# Reading an antibody interface with ribosomal protein bS18

The starting design is an antibody Fv, with heavy (HC) and light (LC) variable domains, set against bacterial small ribosomal subunit protein bS18.

Target sequence: MAQQRKQQRNNTPKKQEKRYCFFKAYDIEDVDYKDIETLRRFLSSNMKIKPRRKTGLSAKYQRKVAKAIKQARIAGLLGFTAK

Starting design: VH: QVQLQQSDAELVKPGASVKISCKASGYTITSQYIHWAKQKPEQGLEWIGYINPKSGSTKYNEKFKGKATLTADKSSSTAYMQLNSLTSEDSAVYFCKRQVPPHWGQGTTLTVSS VL: DIQMTQSPASLSVSVGETVTITCRASENINKLLAWYQQKQGKSPQLLVYAFNDLKDGVPSRFSGSGSGTQYSLKINSLQSEDFGSYYCQHDRKYPTTFGGGTRLEIK

In silico complex, binder last:
């Protein structure tokens, strides 16, 4: 059975200039490495950290998220998704 | 996984006070605000206010100023809501909720009866 | 304060049908909107936040859409477990108000 991969059209021009920084929009100052659910927003299906263009994060929060993801992996808190 | 565990149901007399707890696990409580909401039977939800557990800073819906007092204890990862001068209008289910992504406590039923 | 007008207030439908629930805000809420499902006697449970971000574990038959002041929750191919009450809530500014709710019942 062929597995259908549904890709968004990444080359479509955005109608809005900027994505909202998740942490700024919700008044979150700290990026919590224990909060796996939030961190997973910023990982691709391949478990790679998404680039800023896809996350919409400020440079400050992108760095904090990347650090938190690495911390979560070292702590054994961020595992792979169900197979 | 994020969980918010609330204290047990309360049956109290008019004029009393009650303190409802909300214990957070699966994340660091100081990283986000904890919000509180009220739901009377077969009615909608009302936002009461929030607390920033890191700083103790609060904000209240004007309707609940003087009625509700929000506090938090970082060391026990627990937020609290105290309700004062209870009347039958305060009988409701009260929920705590993490700011985002939202996770809700299971609710605490408060019954105020003479 | 931002007023949230949710419609319809109730809806009687059959399993397999497609449903759309709408929330209209009195001012721009900048896509800061969540949708919750509440079963009788239970706490609200997150379906969608940030207008179209589906919570992990929520079936893909649920989807959110909208912008500005108008937002919708769509439920494709209703299942028996989808009946209950639905609420929207904005997170644009305080107080963060809820829609009045939609009771979704079996026809």
């Amino acid at each position: 059975m062929a597995q259908q991969r549904k890709q968004q059209r990444n080359n479509t021009p955005k109608k809005q200039e900027k994505r909202y920084c998740f942490f700024k929009a919700y008044d979150i100052e700290d990026v919590d490495y224990k909060d796996i659910e939030t961190l997973r927003r910023f990982l691709s299906s391949n478990m790679k950290i998404k680039p800023r263009r896809k996350t919409g994060l400020s440079a400050k929060y992108q760095r904090k998220v990347a650090k938190a993801i690495k911390q979560a992996r070292i702590a054994g808190l961020l595992g792979f998704t169900a197979k | 996984q994020v969980q918010l565990q609330q204290s047990d149901a309360e049956l109290v007399k008019p004029g009393a006070s009650v303190k409802i707890s909300c214990k957070a696990s699966g994340y660091t409580i100081t990283s986000q605000y904890i919000h509180w909401a009220k739901q009377k039977p077969e009615q909608g939800l009302e936002w009461i206010g929030y607390i920033n557990p890191k700083s103790g800073s609060t904000k209240y819906n004007e309707k609940f100023k003087g009625k509700a007092t929000l506090t938090a204890d970082k060391s026990s990862s627990t937020a609290y809501m105290q309700l004062n001068s209870l009347t039958s209008e305060d009988s409701a289910v009260y929920f705590c909720k993490r700011q985002v992504p939202p996770h809700w406590g299971q609710g605490t039923t408060l019954t105020v009866s003479s | 304060d931002i007023q949230m007008t949710q419609s319809p207030a109730s809806l009687s439908v059959s399993v397999g049908e497609t449903v759309t629930i709408t929330c209209r805000a009195s001012e721009n809420i900048n896509k800061l909107l969540a949708w919750y499902q509440q079963k009788q006697g239970k706490s609200p449970q997150l379906l969608v936040y940030a207008f179209n971000d589906l919570k992990d574990g929520v079936p893909s038959r649920f989807s959110g859409s909208g912008s500005g002041t108008q937002y919708s929750l769509k439920i494709n191919s209703l299942q028996s477990e989808d009946f209950g009450s639905y609420y929207c809530q904005h997170d644009r500014k305080y107080p963060t108000t809820f829609g009045g709710g939609t009771r979704l019942e079996i026809k």

Numbering runs sequentially along each chain rather than following an antibody scheme. No experiment stands behind these structures or outcomes; all are computed predictions.

The HC loops lie along the target's acidic stretch from Asp27 to Glu37, with HC Val100 resting against target Phe22, Tyr26 and Ile28. The LC also meets Phe22 and Tyr26, and forms salt bridges to target Glu37, Arg40 and Arg41.

## 1. HC R98E

Once HC R98E is introduced, the predicted interaction weakens sharply. HC Arg98, in CDR-H3, forms a salt bridge with target Asp35; with glutamate, no reliable binding pose emerges. Reversing the charge probably turns attraction into repulsion. The starting design stays.

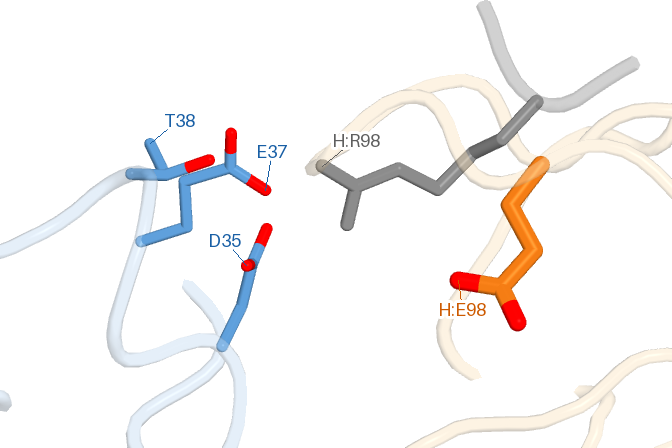
HC R98E, laid onto the earlier pose near target Asp35, Glu37 and Thr38, with the old side chain gray, the new one orange and target residues blue. Throughout, dashed lines are the polar contacts of just the one model drawn; the text follows the consensus of the predictions, so the two can differ.

## 2. LC K31G

Versus the starting design, LC K31G is predicted to bind better, and it is carried forward. LC Lys31, in CDR-L1, has no stable partner, and glycine only grazes target Tyr20. The gains appear nearby: target Lys18 now packs against LC Phe51, hydrogen-bonds to LC Asn52 and pairs with LC Asp53. Removing a long, positive side chain plausibly lets this lysine-rich target loop approach.

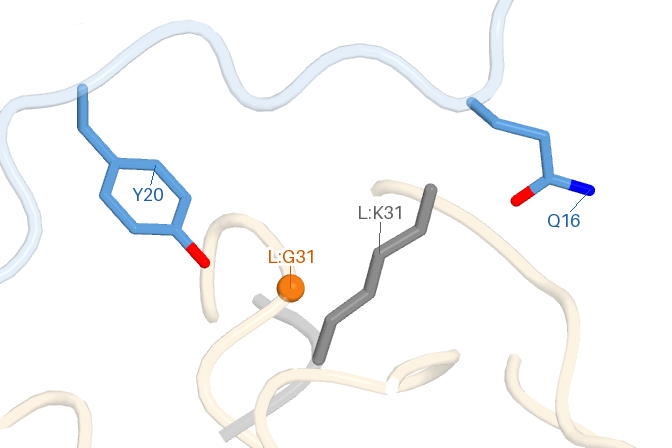
LC K31G with target Gln16 and Tyr20.

## 3. HC Q99L

The computed effect of HC Q99L on binding is strongly unfavorable, so the swap is dropped. HC Gln99, in CDR-H3, hydrogen-bonds to the backbone of target Tyr26. Leucine's hydrocarbon side chain cannot do so, which may be why the variant finds no dependable pose.

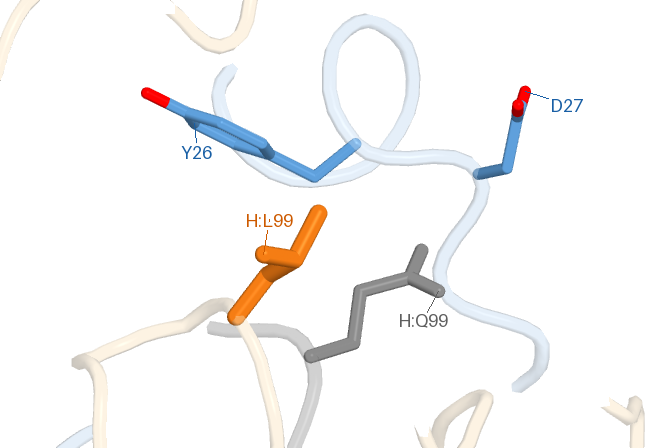
HC Q99L with target Tyr26 and Asp27.

## 4. LC N52Y + Y94F

With LC N52Y + Y94F, the modelled interaction weakens, and neither swap is kept. LC Asn52 (CDR-L2) hydrogen-bonds to target Lys18 and LC Tyr94 (CDR-L3) to target Asp27; neither replacement holds a contact. LC Phe51 and Asp53 also release Lys18, while HC Tyr33 trades packing on Asp27 for a hydrogen bond. Disruption around Lys18 is a plausible cause, but the swaps' effects cannot be separated.

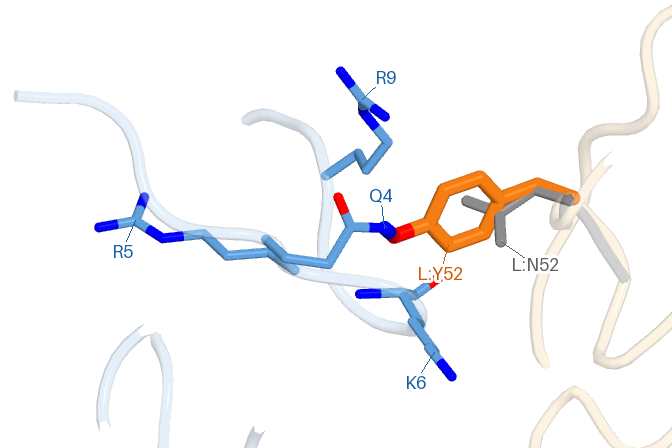
LC N52Y, with the old binder laid onto the new pose, near target Gln4, Arg5, Lys6 and Arg9.

## 5. LC Y49I

Against the best design so far, LC Y49I is expected to bind worse and is set aside. LC Tyr49, a framework residue, packs against target Phe22 and Arg41 and hydrogen-bonds to the latter. Isoleucine touches target Tyr26 instead, and neighboring LC contacts with target Tyr20 and Lys18 fall away. The site seems to need tyrosine's reach and polar tip.

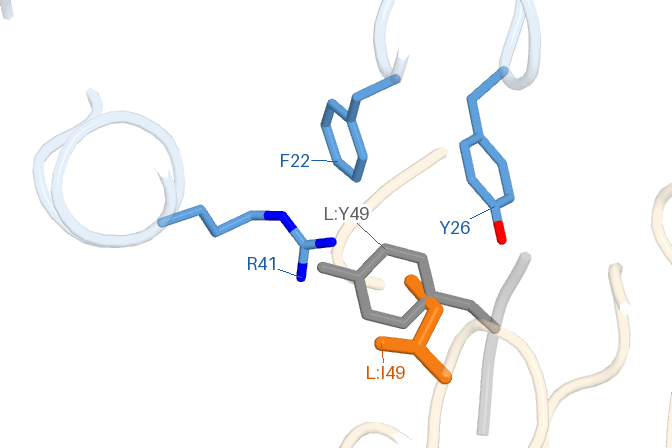
LC Y49I with target Phe22, Tyr26 and Arg41.

## 6. LC D53A

LC D53A has a severely unfavorable predicted effect and is discarded. LC Asp53, in CDR-L2, forms salt bridges with target Lys18 and Arg41; the alanine variant has no convincing pose. The carboxylate probably anchors the binder by tying together basic residues distant in the target's sequence.

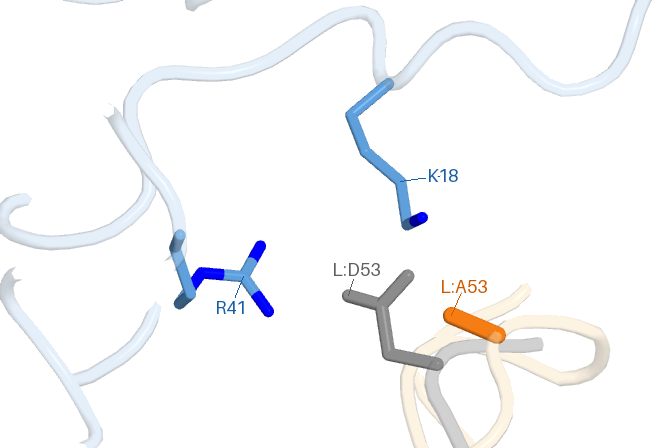
LC D53A, laid onto the earlier pose, with target Lys18 and Arg41.

## 7. HC Y33K + LC K55R

Once HC Y33K + LC K55R is introduced, the predicted interaction strengthens, and both swaps are kept. In CDR-H1, HC Tyr33 merely packs against target Asp27, whereas lysine forms a salt bridge with it and hydrogen-bonds to its backbone. In CDR-L2, LC Arg55 preserves the old lysine's salt bridge to target Glu37. LC Tyr94 loses its bond to Asp27. The added charge pairing is an appealing explanation, though neither swap is tested alone.

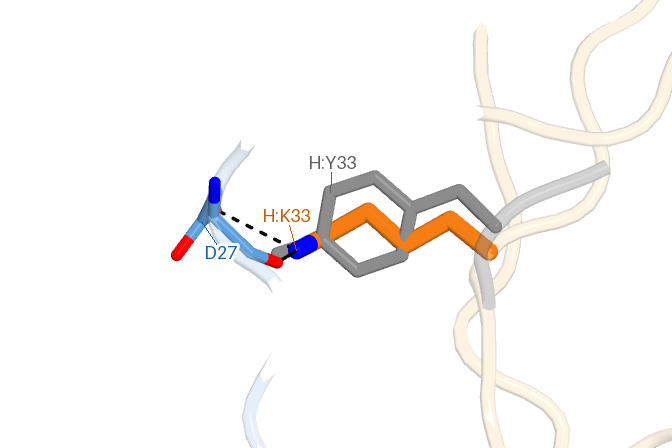
HC Y33K with target Asp27.

## 8. HC G26A + LC G31K

Compared with the best design so far, HC G26A + LC G31K binds worse in the prediction and is not adopted. HC position 26, in CDR-H1, skims target Lys34 either way. The restored LC Lys31 loses glycine's faint touch on target Tyr20, and LC Phe51 and Asn52 let go of target Lys18. This largely mirrors variant 2, pointing to the lysine, although the alanine may contribute.

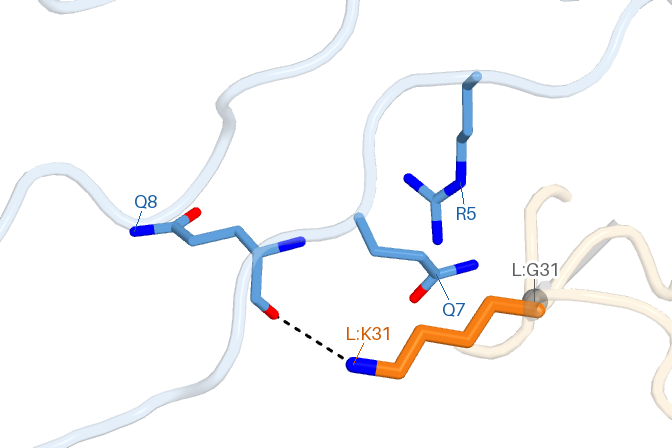
LC G31K, with the old binder laid onto the new pose, near target Arg5, Gln7 and Gln8.

## 9. LC Y94T

The computed effect of LC Y94T is favorable, making this the best design so far. Neither tyrosine nor threonine at this CDR-L3 position now holds a stable target contact, and HC Lys33 loses its hydrogen bond to the backbone of target Asp27. The contacts do not explain the gain.

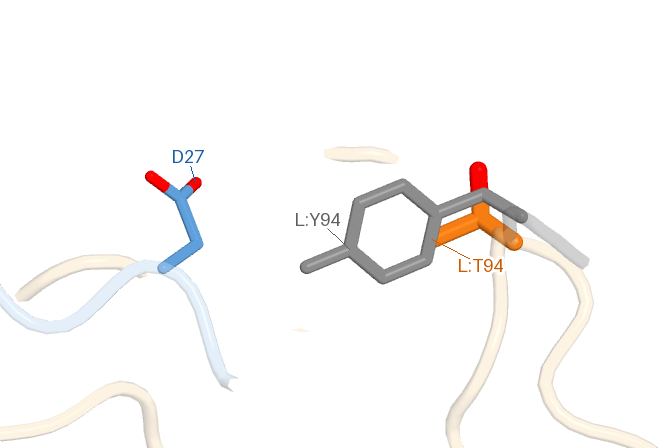
LC Y94T with target Asp27.

## 10. LC F51L

After LC F51L, the modelled interaction is essentially unaltered, and phenylalanine stays. LC Phe51, in CDR-L2, lies against target Gln16 and Lys18, while leucine makes no lasting contact. That packing apparently contributes little: a visible contact need not be an important one.

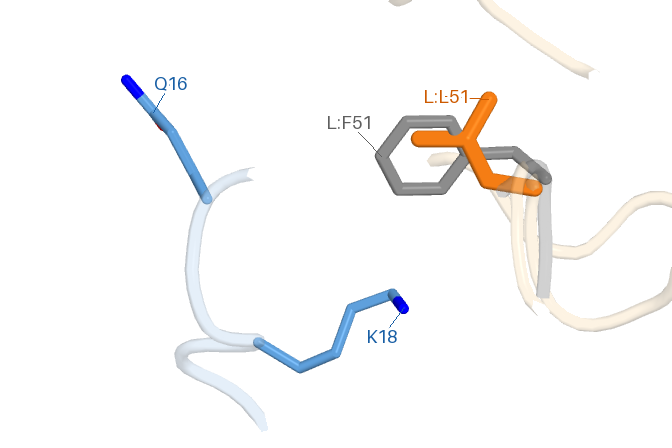
LC F51L with target Gln16 and Lys18.

## 11. HC V100L

Versus the best design so far, HC V100L is predicted to bind worse, so valine remains. HC Val100, in CDR-H3, packs against target Phe22 and Tyr26. Leucine keeps these contacts and reaches target Ile28, but HC Lys54 in CDR-H2 loses its salt bridge to target Glu29. The extra bulk may nudge the acidic loop out of position.

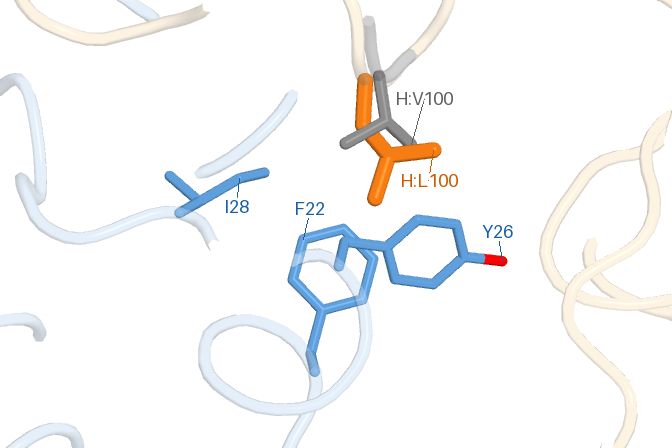
HC V100L with target Phe22, Tyr26 and Ile28.

## 12. HC Y27N

The predicted effect of HC Y27N is unfavorable, and the swap is dropped. HC Tyr27 only brushes target Asp32 and Lys34, and asparagine holds no contact. However, HC Thr28 loses its hydrogen bonds to Asp32, and LC Arg55 stops packing against target Glu37. The ring may support the shape of CDR-H1, positioning its neighbor.

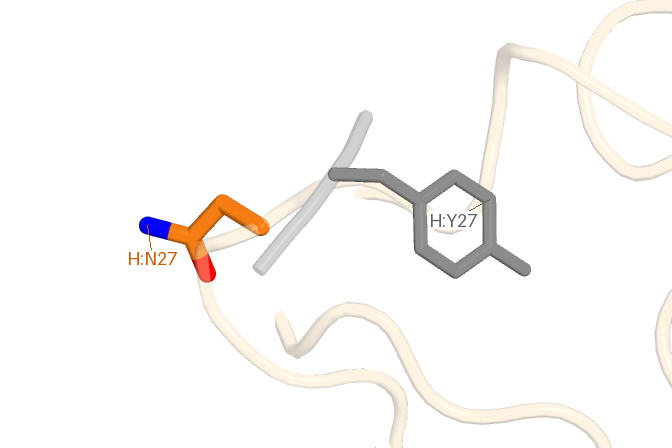
HC Y27N, with the old binder laid onto the new pose and no target residue close enough to draw.

## 13. LC F51D + D91N

Once LC F51D + D91N is introduced, the computed interaction weakens; neither swap is retained. LC Asp51 gives up phenylalanine's packing on target Gln16 and Lys18 and only grazes Tyr20. In CDR-L3, LC Asn91 packs against target Tyr26 as aspartate does. HC Val100 gains target Ile28, but LC Ala50 and Asn52 lose hydrogen bonds to Lys18, and LC Asp53 its bridge to target Lys15. Since variant 10 tolerates losing the ring, these wider losses may matter more, though either swap could cause them.

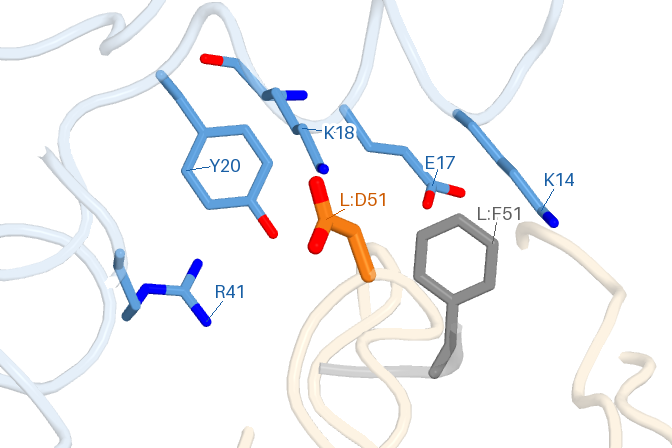
LC F51D, with the old binder laid onto the new pose, near target Lys14, Glu17, Lys18, Tyr20 and Arg41.

## 14. HC G26S + LC N30I

HC G26S + LC N30I is expected to bind about as well as the best design so far, which stays in place. Before and after, HC position 26 skims target Lys34 and LC position 30, in CDR-L1, skims target Tyr20. The backbone of LC Ala50 loses its hydrogen bond to target Lys18 at no evident cost. Both swapped positions seem peripheral.

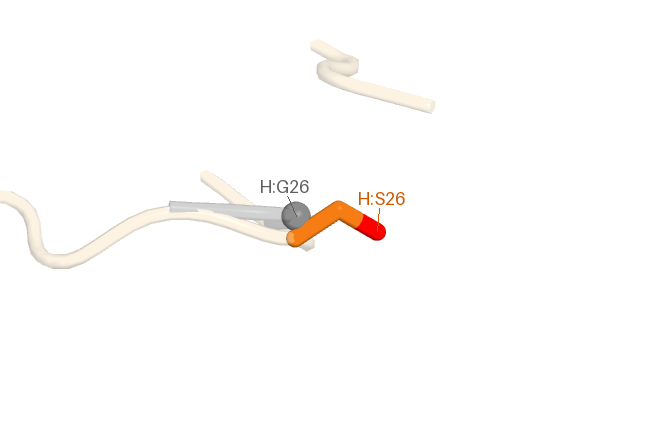
HC G26S, with no target residue close enough to draw.

## 15. HC T28A + S31E

The modelled effect of HC T28A + S31E is strongly unfavorable, and both swaps are discarded. In CDR-H1, HC Thr28 and Ser31 hydrogen-bond to target Asp32. Alanine barely reaches it, and glutamate packs against it without a hydrogen bond. HC Val100 gains target Ile28, while LC Ala50 releases target Lys18. Lost hydroxyls and adjacent negative charges could each be responsible.

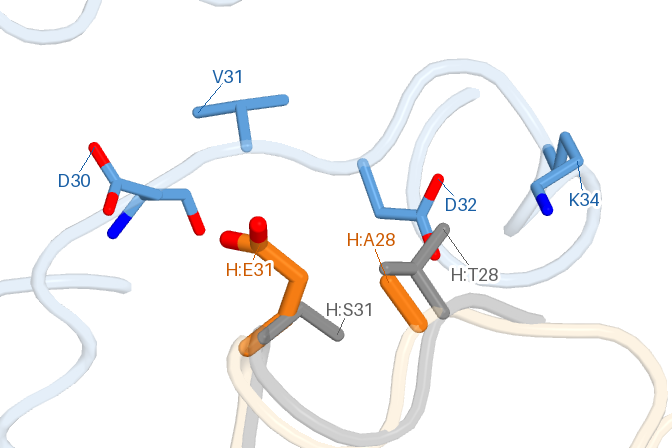
HC T28A + S31E with target Asp30, Val31, Asp32 and Lys34.

## 16. HC V100F

With HC V100F, the predicted interaction weakens greatly, and valine is retained. Like leucine, phenylalanine adds target Ile28 to valine's contacts with Phe22 and Tyr26, and HC Lys54 again loses target Glu29. HC Ser31 leaves target Asp32 for backbone hydrogen bonds with Glu29 and Asp30, and HC Gln32 settles against Ile28. The larger ring seems to displace the acidic loop further, and the new contacts do not compensate.

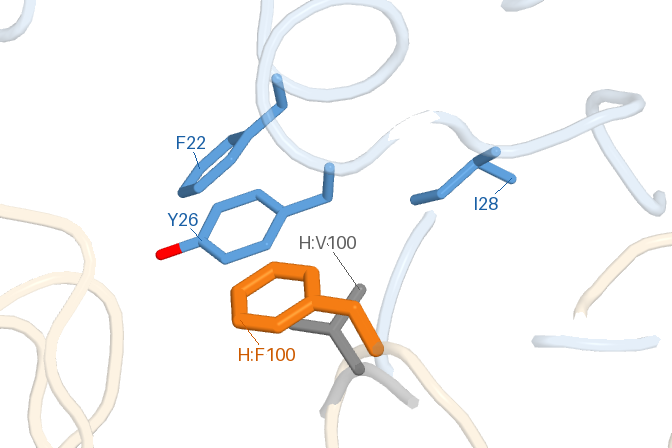
HC V100F with target Phe22, Tyr26 and Ile28.

## What this target wants from a binder

The best design overall is variant 9, carrying HC Y33K and LC K31G + K55R + Y94T. It is predicted to bind far better than the start, with a confidently modelled interface.

Final design: VH: QVQLQQSDAELVKPGASVKISCKASGYTITSQKIHWAKQKPEQGLEWIGYINPKSGSTKYNEKFKGKATLTADKSSSTAYMQLNSLTSEDSAVYFCKRQVPPHWGQGTTLTVSS VL: DIQMTQSPASLSVSVGETVTITCRASENINGLLAWYQQKQGKSPQLLVYAFNDLRDGVPSRFSGSGSGTQYSLKINSLQSEDFGSYYCQHDRKTPTTFGGGTRLEIK

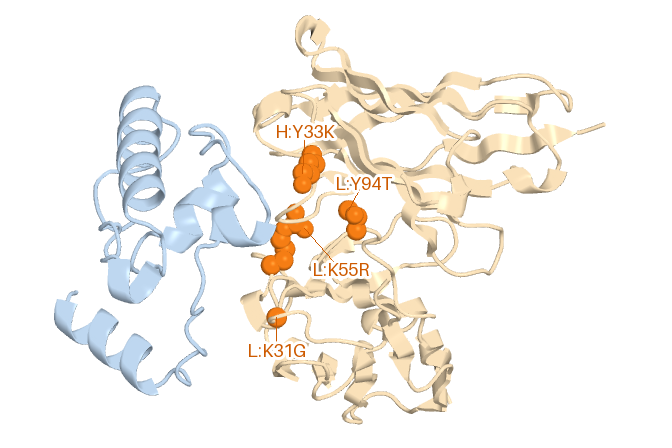
The final complex, with the target pale blue, the binder pale orange and side chains that differ from the start as orange spheres.

The predictions favor matching charge patch by patch. On the acidic side, HC Arg98 meets target Asp35 and LC Asp53 provides the counterpart on the basic side, pairing with target Lys15, Lys18 and Arg41; replacing either is very costly in the models. The favored design also sets HC Lys33 against target Asp27, HC Lys54 against Glu29 and Asp30, and LC Arg55 against Glu37.

They also favor well-placed hydrogen bonding: an amide at HC 99 for the backbone of target Tyr26, small hydroxyl side chains at HC 28 and 31 for Asp32, and tyrosine at LC 49 for Arg41. HC 100 does best with a compact hydrophobe against target Phe22 and Tyr26. Glycine at LC 31 appears to admit the Lys18 loop, tyrosine at HC 27 seems to support its own loop, and threonine at LC 94 is preferred for unclear reasons.

The computed outcomes argue against acidic side chains facing the acidic loop, lysine at LC 31, hydrophobic replacements for the polar anchors, and extra bulk at HC 100, even when it adds contacts.